User: Which surface of this actinomycete cold-shock protein does the antibody Fv cover? These are the sequences.

Target: MPQGTIKSFDHGTRSGSLVLDDMTEFAYDTATFQASALAELRIGQRVRFDLEGSGDDRRVTNLQLVSL

Starting Fv: VH: QVQLQQPGAELVKPGASVKLSCKASGYTPPKSAINWVKQRPGQGLEWIGNVFTGFDMENYNEKFKNKATLTVDTSSSTAYMQLSSLTSDDSAFYYCVRAESPRGFYWGQGTLVTVSA VL: EIVMTQAAPSVPVTPGESVSISCRSSKSLELDEDLILLNWFLQRPGQSPQLLIYRASKRASGVPDRFSGSGSETAFTLRTSRVEAEDVGVYYCMQSLQAPFTFGSGTKLELK

In silico complex, binder last:
């Protein structure tokens, strides 16, 4: 599972964005957040995740906090 | 187009510390990743670490964890790397490299650090 | 840590020839079929490195179209057609999948 850092979390929509260590950015949608069973995400939190699909259909899934 | 400005050279003594600067000029996004890379003259490249300007997060290569300290001053758009307890093994070019997601790695011109008695 | 290997330390060329430079990684750099976190840099004599290729195959802005990149997972190739004198220098691959970022040892492109 790749790792990244939470760049944004919108409390209203419960969705946002994350970045890889090179600043490559992915959006995560409300369904992905809800499936994580997390109460919220904070900017700067370290996460691991999967990517499904490719190109414009690429979707973040299986979002988890990284415990260090 | 963003340019990274680094001083050309620093002459320092063994055992001392040096603080290298990397100033962004031009339009700079408020959040970026600044990477630091070491290159001994005529040799290959080693990644030291990075710092995220909009996050409380930095990553260090374990080899440099006790040698380098990375910081950012957002008010001046300047990243810093402090190298401590300098030895001759620290004599090298040090580059700052700004990652601009997803397409960019913009390199400064490098600072030549010379550690000499 | 992901090890990057460039087996050839140098490649001699004649101007106008095509050349390929190889790089291998100890771990797959492919997150999906369109997202492969492998970068190529050229360091010309006396200069800092310059990005040529990102995501294994995408040319960086301002890079001539004679440069191309290919490969997936753990095996990657940089190709340059019709080599010019300004293409002389050391070519490095770098993985940016995860920290610590790691470079290959470099391949020097030299004129015969």
């Amino acid at each position: 599972m790749p790792q990244g850092t939470i760049k944004s979390f919108d409390h209203g929509t419960r969705s946002g964005s994350l970045v890889l260590d090179d600043m490559t950015e992915f959006a995560y949608d409300t369904a992905t957040f809800q499936a994580s069973a997390l109460a919220e995400l904070r900017i700067g939190q370290r996460v691991r995740f999967d990517l499904e699909g490719s190109g414009d259909d690429r979707r973040v899934t299986n979002l988890q906090l990284v415990s260090l | 187009q963003v340019q990274l400005q680094q001083p050309g050279a620093e002459l320092v003594k063994p055992g001392a510390s040096v603080k290298l600067s990397c100033k962004a000029s031009g339009y700079t996004p408020p959040k970026s990743a600044i990477n630091w890379v070491k290159q001994r003259p005529g040799q290959g490249l080693e990644w030291i670490g990075n710092v995220f300007t909009g996050f409380d997060m930095e990553n260090y290569n374990e080899k440099f964890k006790n040698k380098a300290t990375l910081t950012v001053d957002t008010s001046s758009s300047t990243a810093y790397m402090q190298l401590s307890s300098l030895t001759s093994d620290d004599s090298a070019f040090y580059y700052c490299v700004r990652a601009e997601s997803p397409r960019g790695f913009y390199w400064g011109q490098g600072t030549l650090v010379t550690v000499s008695a | 840590e992901i090890v990057m290997t460039q087996a050839a330390p140098s490649v001699p060329v004649t101007p106008g020839e095509s050349v390929s430079i190889s790089c291998r990684s100890s771990k797959s750099l492919e997150l999906d079929e369109d997202l492969i976190l492998l970068n190529w840099f050229l360091q010309r004599p006396g200069q800092s490195p310059q990005l040529l290729i990102y995501r294994a195959s995408k040319r960086a802005s301002g890079v001539p179209d004679r440069f191309s990149g290919s490969g997936s997972e753990t095996a990657f190739t940089l190709r340059t057609s019709r080599v010019e004198a300004e293409d002389v220098g050391v070519y490095y691959c770098m993985q940016s999948l995860q920290a610590p970022f790691t470079f290959g040892s470099g391949t020097k492109l030299e004129l015969k």

Expert: The Fv sits over the target's acidic D21–D22 loop and neighbouring M23. VH extends to T5, K7 and I43, while VL reaches P2, F26, L51 and R58. Numbering runs sequentially along each chain, without an antibody scheme. All structures and outcomes here are computed predictions, not measurements.

User: Does VH A99L bring stronger predicted binding than the starting design?

Expert: Yes, stronger binding is predicted. In CDR-H3, alanine only grazes the target's D22 and M23, whereas leucine rests against D22, plausibly filling spare room. VH S101 also gains a hydrogen bond to target T24. This variant becomes the reference.

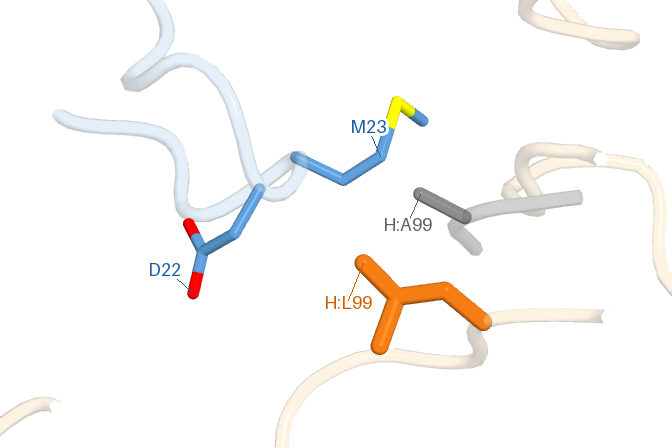
VH A99L beside target D22 and M23, with the old side chain gray, the new one orange and target residues blue. Here and below, any dashes link polar atoms that lie close in one sampled model; only those that persist from model to model count as bonds in the text.

User: In short, what is the expected effect of VL S96R?

Expert: It is expected to diminish binding. This CDR-L3 serine lies just within reach of target D22. Arginine forms salt bridges with D21 and D22, but the pose shifts and VH S101 loses its hold on M23 and T24. Accommodating the long side chain may cost more than the charge pairing returns.

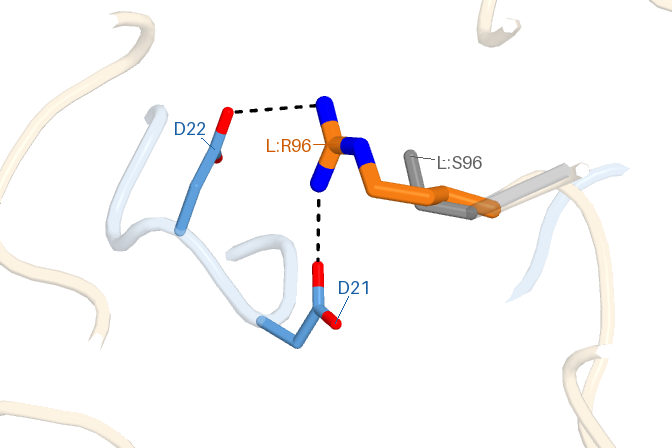
VL S96R with target D21 and D22, the old binder overlaid on the new pose.

User: Weaker or stronger: the binder with VL F101Y?

Expert: Weaker, as modelled. The CDR-L3 phenylalanine lies against target D21 and D22. Tyrosine hydrogen-bonds to D21 and R46 but gives up the D22 packing, and VH S101 again leaves M23 and T24. The new bonds apparently fail to repay the rearrangement.

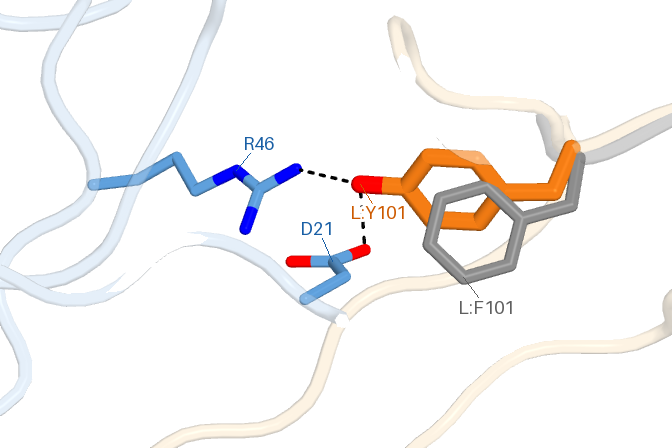
VL F101Y with target D21 and R46, the old binder overlaid on the new pose.

User: Is VH S32A likely to make the binder stickier?

Expert: Yes, it is predicted to be stickier. Both serine and alanine at this CDR-H1 position merely brush target M23. Elsewhere, VH F55 regains packing on T5 and VH S101 loses its bond to T24, so the contacts offer no clear explanation. The reference now carries VH A99L and S32A.

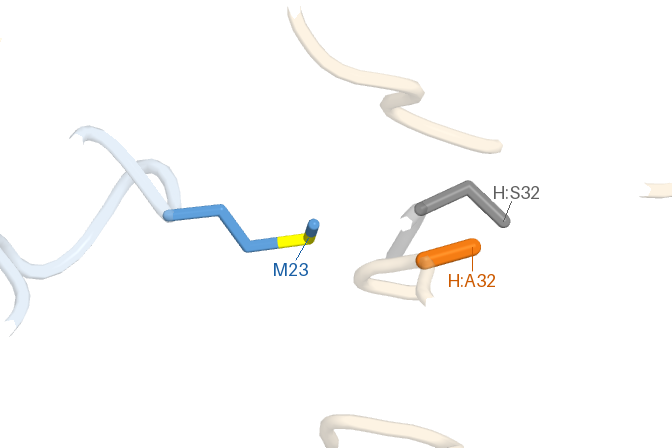
VH S32A near target M23.

User: Where does the VH K31Y variant land relative to the reference?

Expert: On par, in the predictions. The CDR-H1 lysine leans on target K7, bringing like charges together. Tyrosine keeps the contact without the charge, which suggests that the repulsion costs little. Lysine stays.

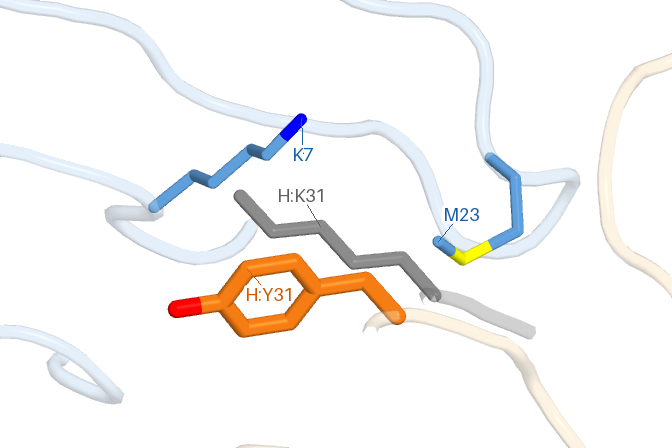
VH K31Y with target K7 and M23, the old binder overlaid on the new pose.

User: Which word fits binding with VL D34K, stronger or weaker?

Expert: Weaker, by prediction. The CDR-L1 aspartate sits at the fringe of target G55 and R58, and lysine finds no lasting contact. A negative charge probably suits the vicinity of R58 better than a positive one, even without a salt bridge.

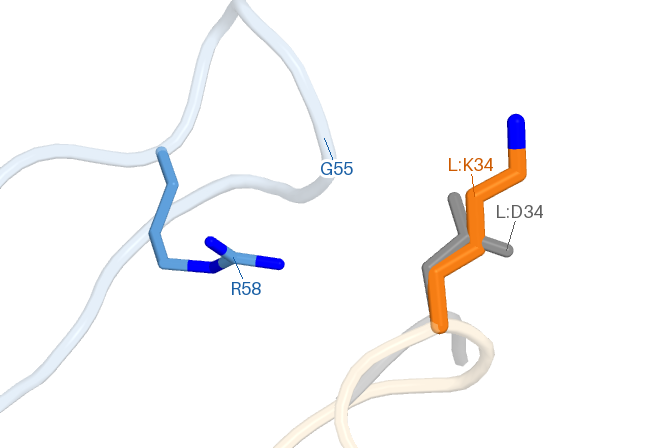
VL D34K near target G55 and R58.

User: Does VL S96L bind more strongly than the reference?

Expert: No, predicted binding weakens greatly. Leucine presses on target D22, which serine only skims, while VH A33 loses M23 and VH M57 loses T5. A new salt bridge from VL D34 to R58 does not rescue it. Greasy bulk at this spot probably crowds the acidic loop and hinders its hydration.

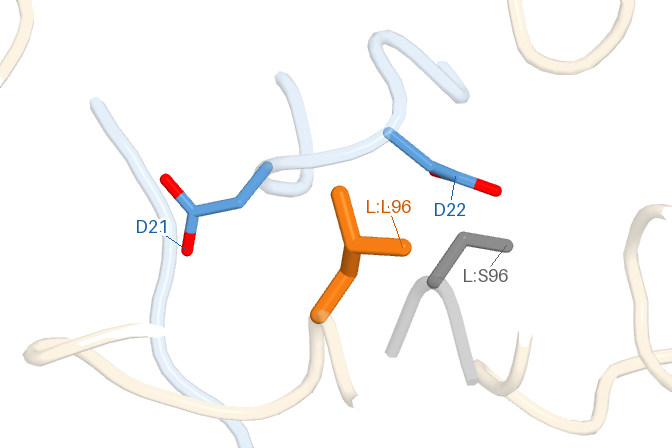
VL S96L beside target D21 and D22.

User: What effect is expected from VH K31Q?

Expert: Essentially none is expected. Glutamine still lies against target K7 and replaces the like-charge pairing with a hydrogen bond. That sounds favorable, but water may serve K7 just as well. The reference is unchanged.

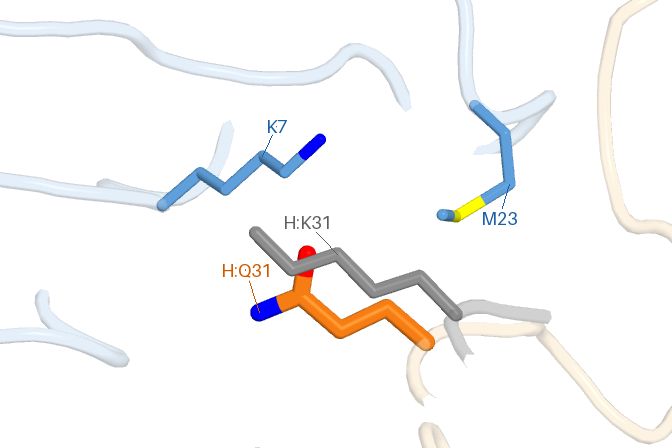
VH K31Q with target K7 and M23, the old binder overlaid on the new pose.

User: Is the binder weaker or stronger with VL D32L?

Expert: It is modelled as weaker. This CDR-L1 aspartate touches target S54 and forms a salt bridge with R58. Leucine instead packs against L51 and R58, and VL L35 loses its R58 contact. Although VL D34 takes over the salt bridge, the site seems to prefer an acid at position 32.

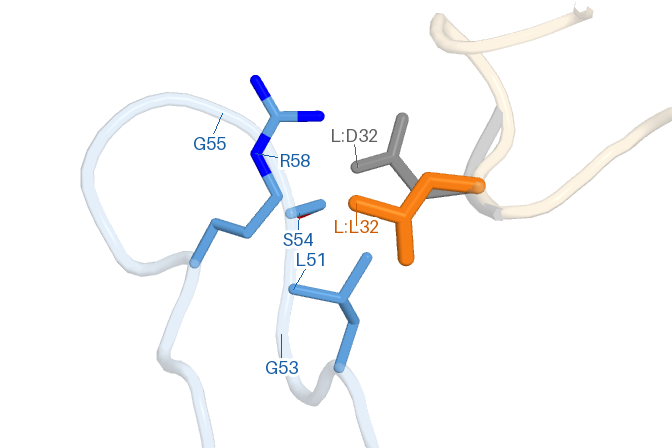
VL D32L among target L51, G53, S54, G55 and R58.

User: Would VL S96G make the binder stickier?

Expert: No, the prediction is less sticky. Glycine gives up serine's light touch on target D22. Hydrogen bonds appear from VH to D21 and the D22 backbone, but packing is lost between VH A33 and M23, VH M57 and T5, and VL L35 and R58. A small side chain may help hold CDR-L3 in shape.

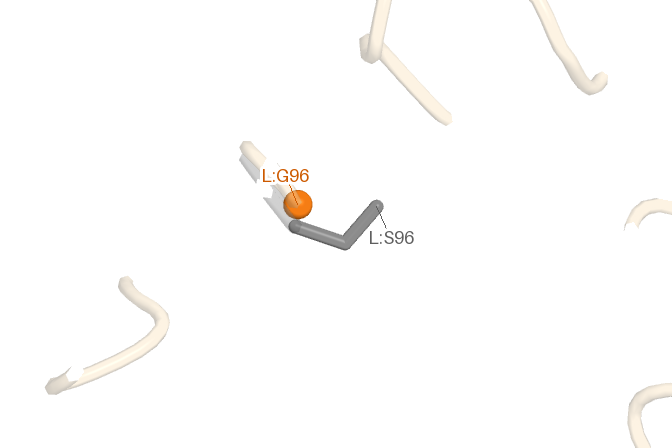
VL S96G, the old binder overlaid on the new pose, with no target residue close enough to draw.

User: Where does VL S96E fall against the reference?

Expert: Far below it, in the predictions. No reliable bound arrangement emerges, so its contacts cannot be read. Repulsion is a plausible cause, since glutamate would bring a negative charge to where serine approaches target D22.

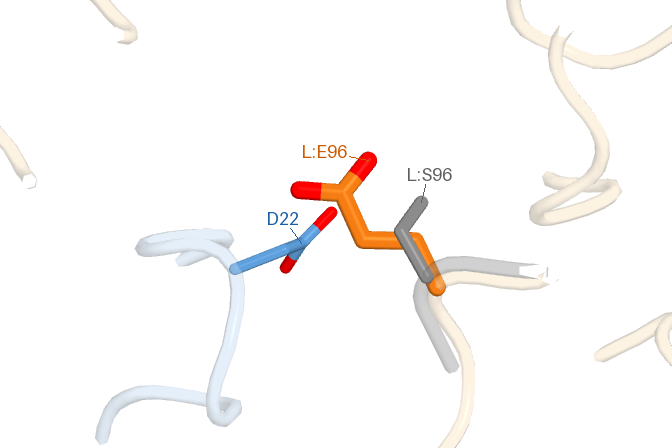
VL S96E near target D22, the variant overlaid on the earlier design's pose.

User: Pick a word for binding with VL F101S: stronger or weaker?

Expert: Neither; it is computed to be about equal. Serine abandons the ring's packing on target D21 and D22. Among other changes, VH P102 settles against D22 and VL D32 hydrogen-bonds to the G55 backbone, perhaps compensating. The ring seems dispensable, though the reference keeps it.

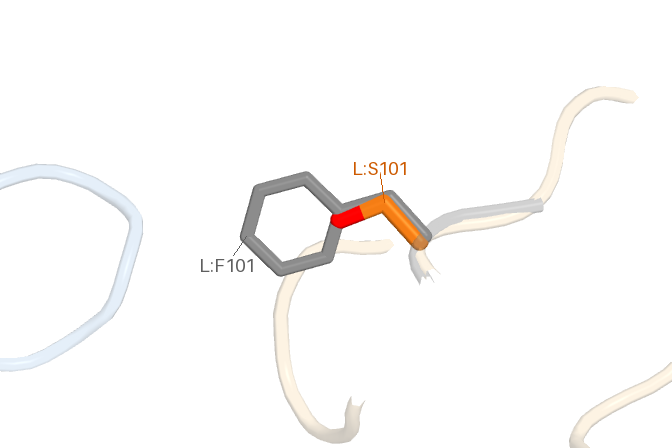
VL F101S, the old binder overlaid on the new pose, with no target residue close enough to draw.

User: Does VH F52W strengthen binding over the reference?

Expert: Yes, stronger binding is predicted. The CDR-H2 phenylalanine covers target D21 and M23, and tryptophan also reaches V19, taking that contact over from VH F55. VH L99 now meets M23, VL L31 meets L20, and VL L37 meets D22 as VL F101 leaves it. The broader ring probably fits this partly hydrophobic patch better. The mutation joins VH A99L and S32A in the reference.

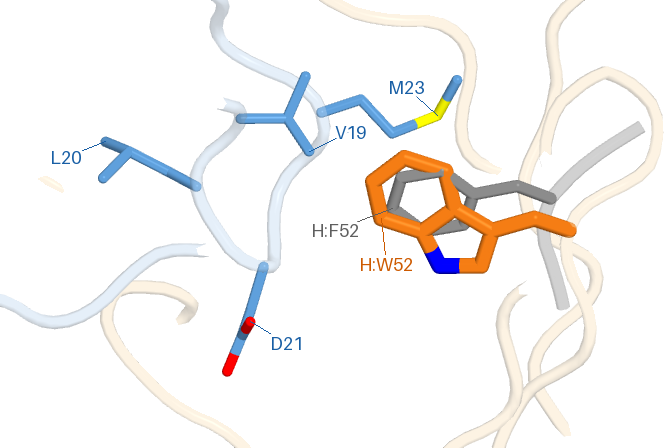
VH F52W beside target V19, L20, D21 and M23.

User: Briefly, what should VH K31L do to binding?

Expert: It is expected to diminish it. Leucine removes the like charge near target K7 and packs on both K7 and M23, so the contacts do not explain the decline. With tyrosine and glutamine making no difference earlier, this edge may favor side chains with a polar tip.

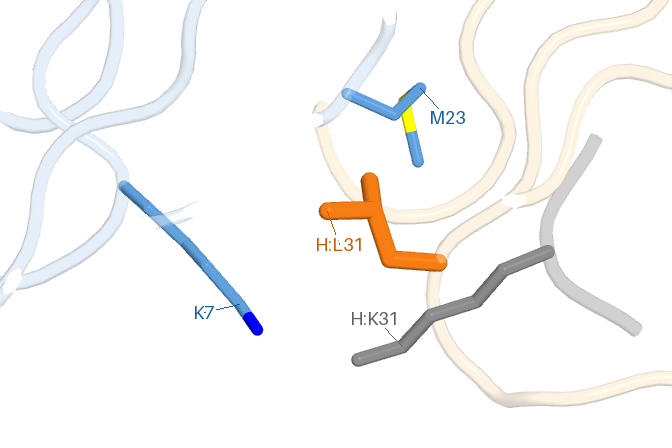
VH K31L with target K7 and M23.

User: Weaker or stronger with VL A99L?

Expert: Weaker, according to the modelling. This CDR-L3 alanine has a backbone hydrogen bond to target D21. Leucine packs on D21 but loses that bond, while VH W52 loses D21 and VH A33 loses M23. The extra bulk likely disturbs a close fit.

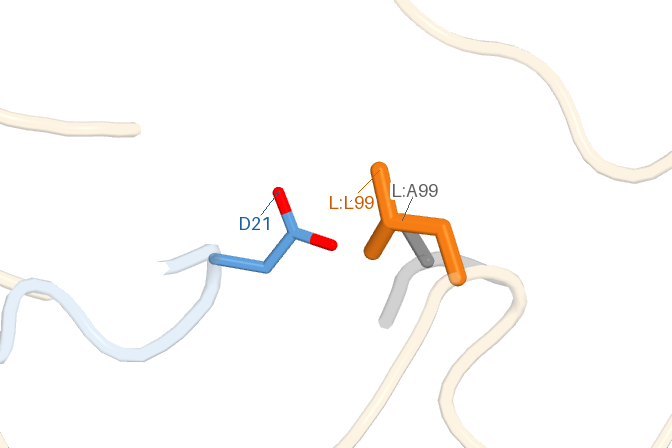
VL A99L beside target D21.

User: Is VL S96T likely to make the binder stickier?

Expert: No, predicted binding is about unchanged. Threonine, like serine, only just reaches target D22. VH K31 gains a salt bridge to E25, while VH L99 slips off M23. A small hydroxyl-bearing side chain seems to suit the position, and serine stays.

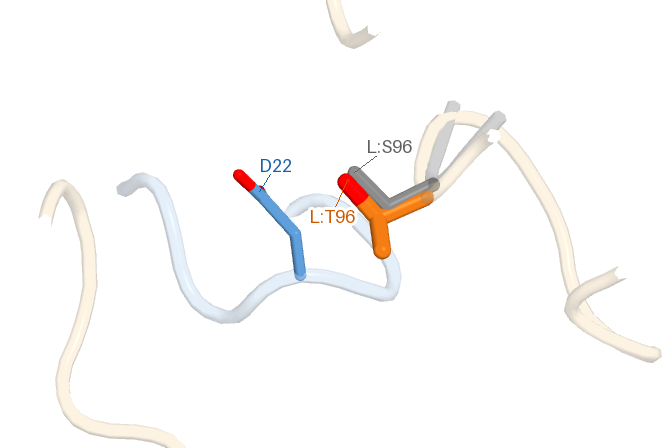
VL S96T near target D22.

User: Which design is best overall?

Expert: The one combining VH S32A, F52W and A99L, with VL unchanged. It is predicted to bind far better than the start, although confidence in its modelled interface is only moderate.

Its sequence: VH: QVQLQQPGAELVKPGASVKLSCKASGYTPPKAAINWVKQRPGQGLEWIGNVWTGFDMENYNEKFKNKATLTVDTSSSTAYMQLSSLTSDDSAFYYCVRLESPRGFYWGQGTLVTVSA VL: EIVMTQAAPSVPVTPGESVSISCRSSKSLELDEDLILLNWFLQRPGQSPQLLIYRASKRASGVPDRFSGSGSETAFTLRTSRVEAEDVGVYYCMQSLQAPFTFGSGTKLELK

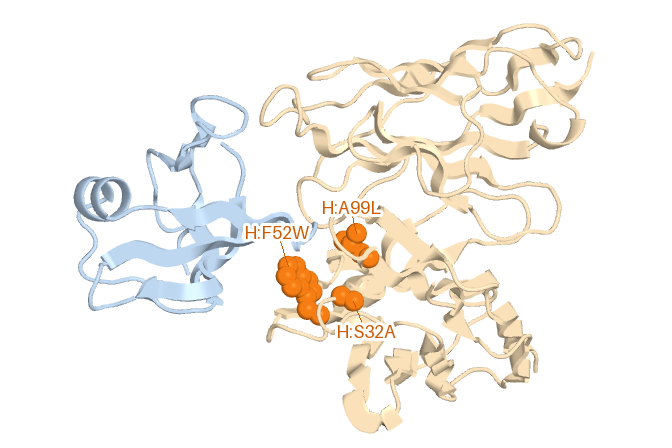
The whole final complex, with the target pale blue, the binder pale orange and side chains that differ from the start as orange spheres.

User: What does this target want from a binder?

Expert: The predictions favor close packing around target V19 and D21–M23, with a broad aromatic at VH 52 and leucine at VH 99. Alanine is preferred to serine at VH 32, for unclear reasons. VH A33 and S101 also rest on M23, VH F55 and M57 cover the T5 side, and VL L31 and L35 cover P2, L20, L51 and F26, though these positions are untested.

Near target R58, the predictions favor aspartates at VL 32 and 34. Beside the acidic loop, they favor serine or threonine at VL 96 and alanine at VL 99, preserving its backbone bond to D21. VH 31 tolerates lysine, glutamine or tyrosine, and VL 101 phenylalanine or serine.

They disfavor leucine or glutamate at VL 96 most strongly, and also arginine or glycine there, tyrosine at VL 101, and leucine at VH 31 or VL 99. An added salt bridge or hydrogen bond is no assurance of better predicted binding when the surrounding fit changes.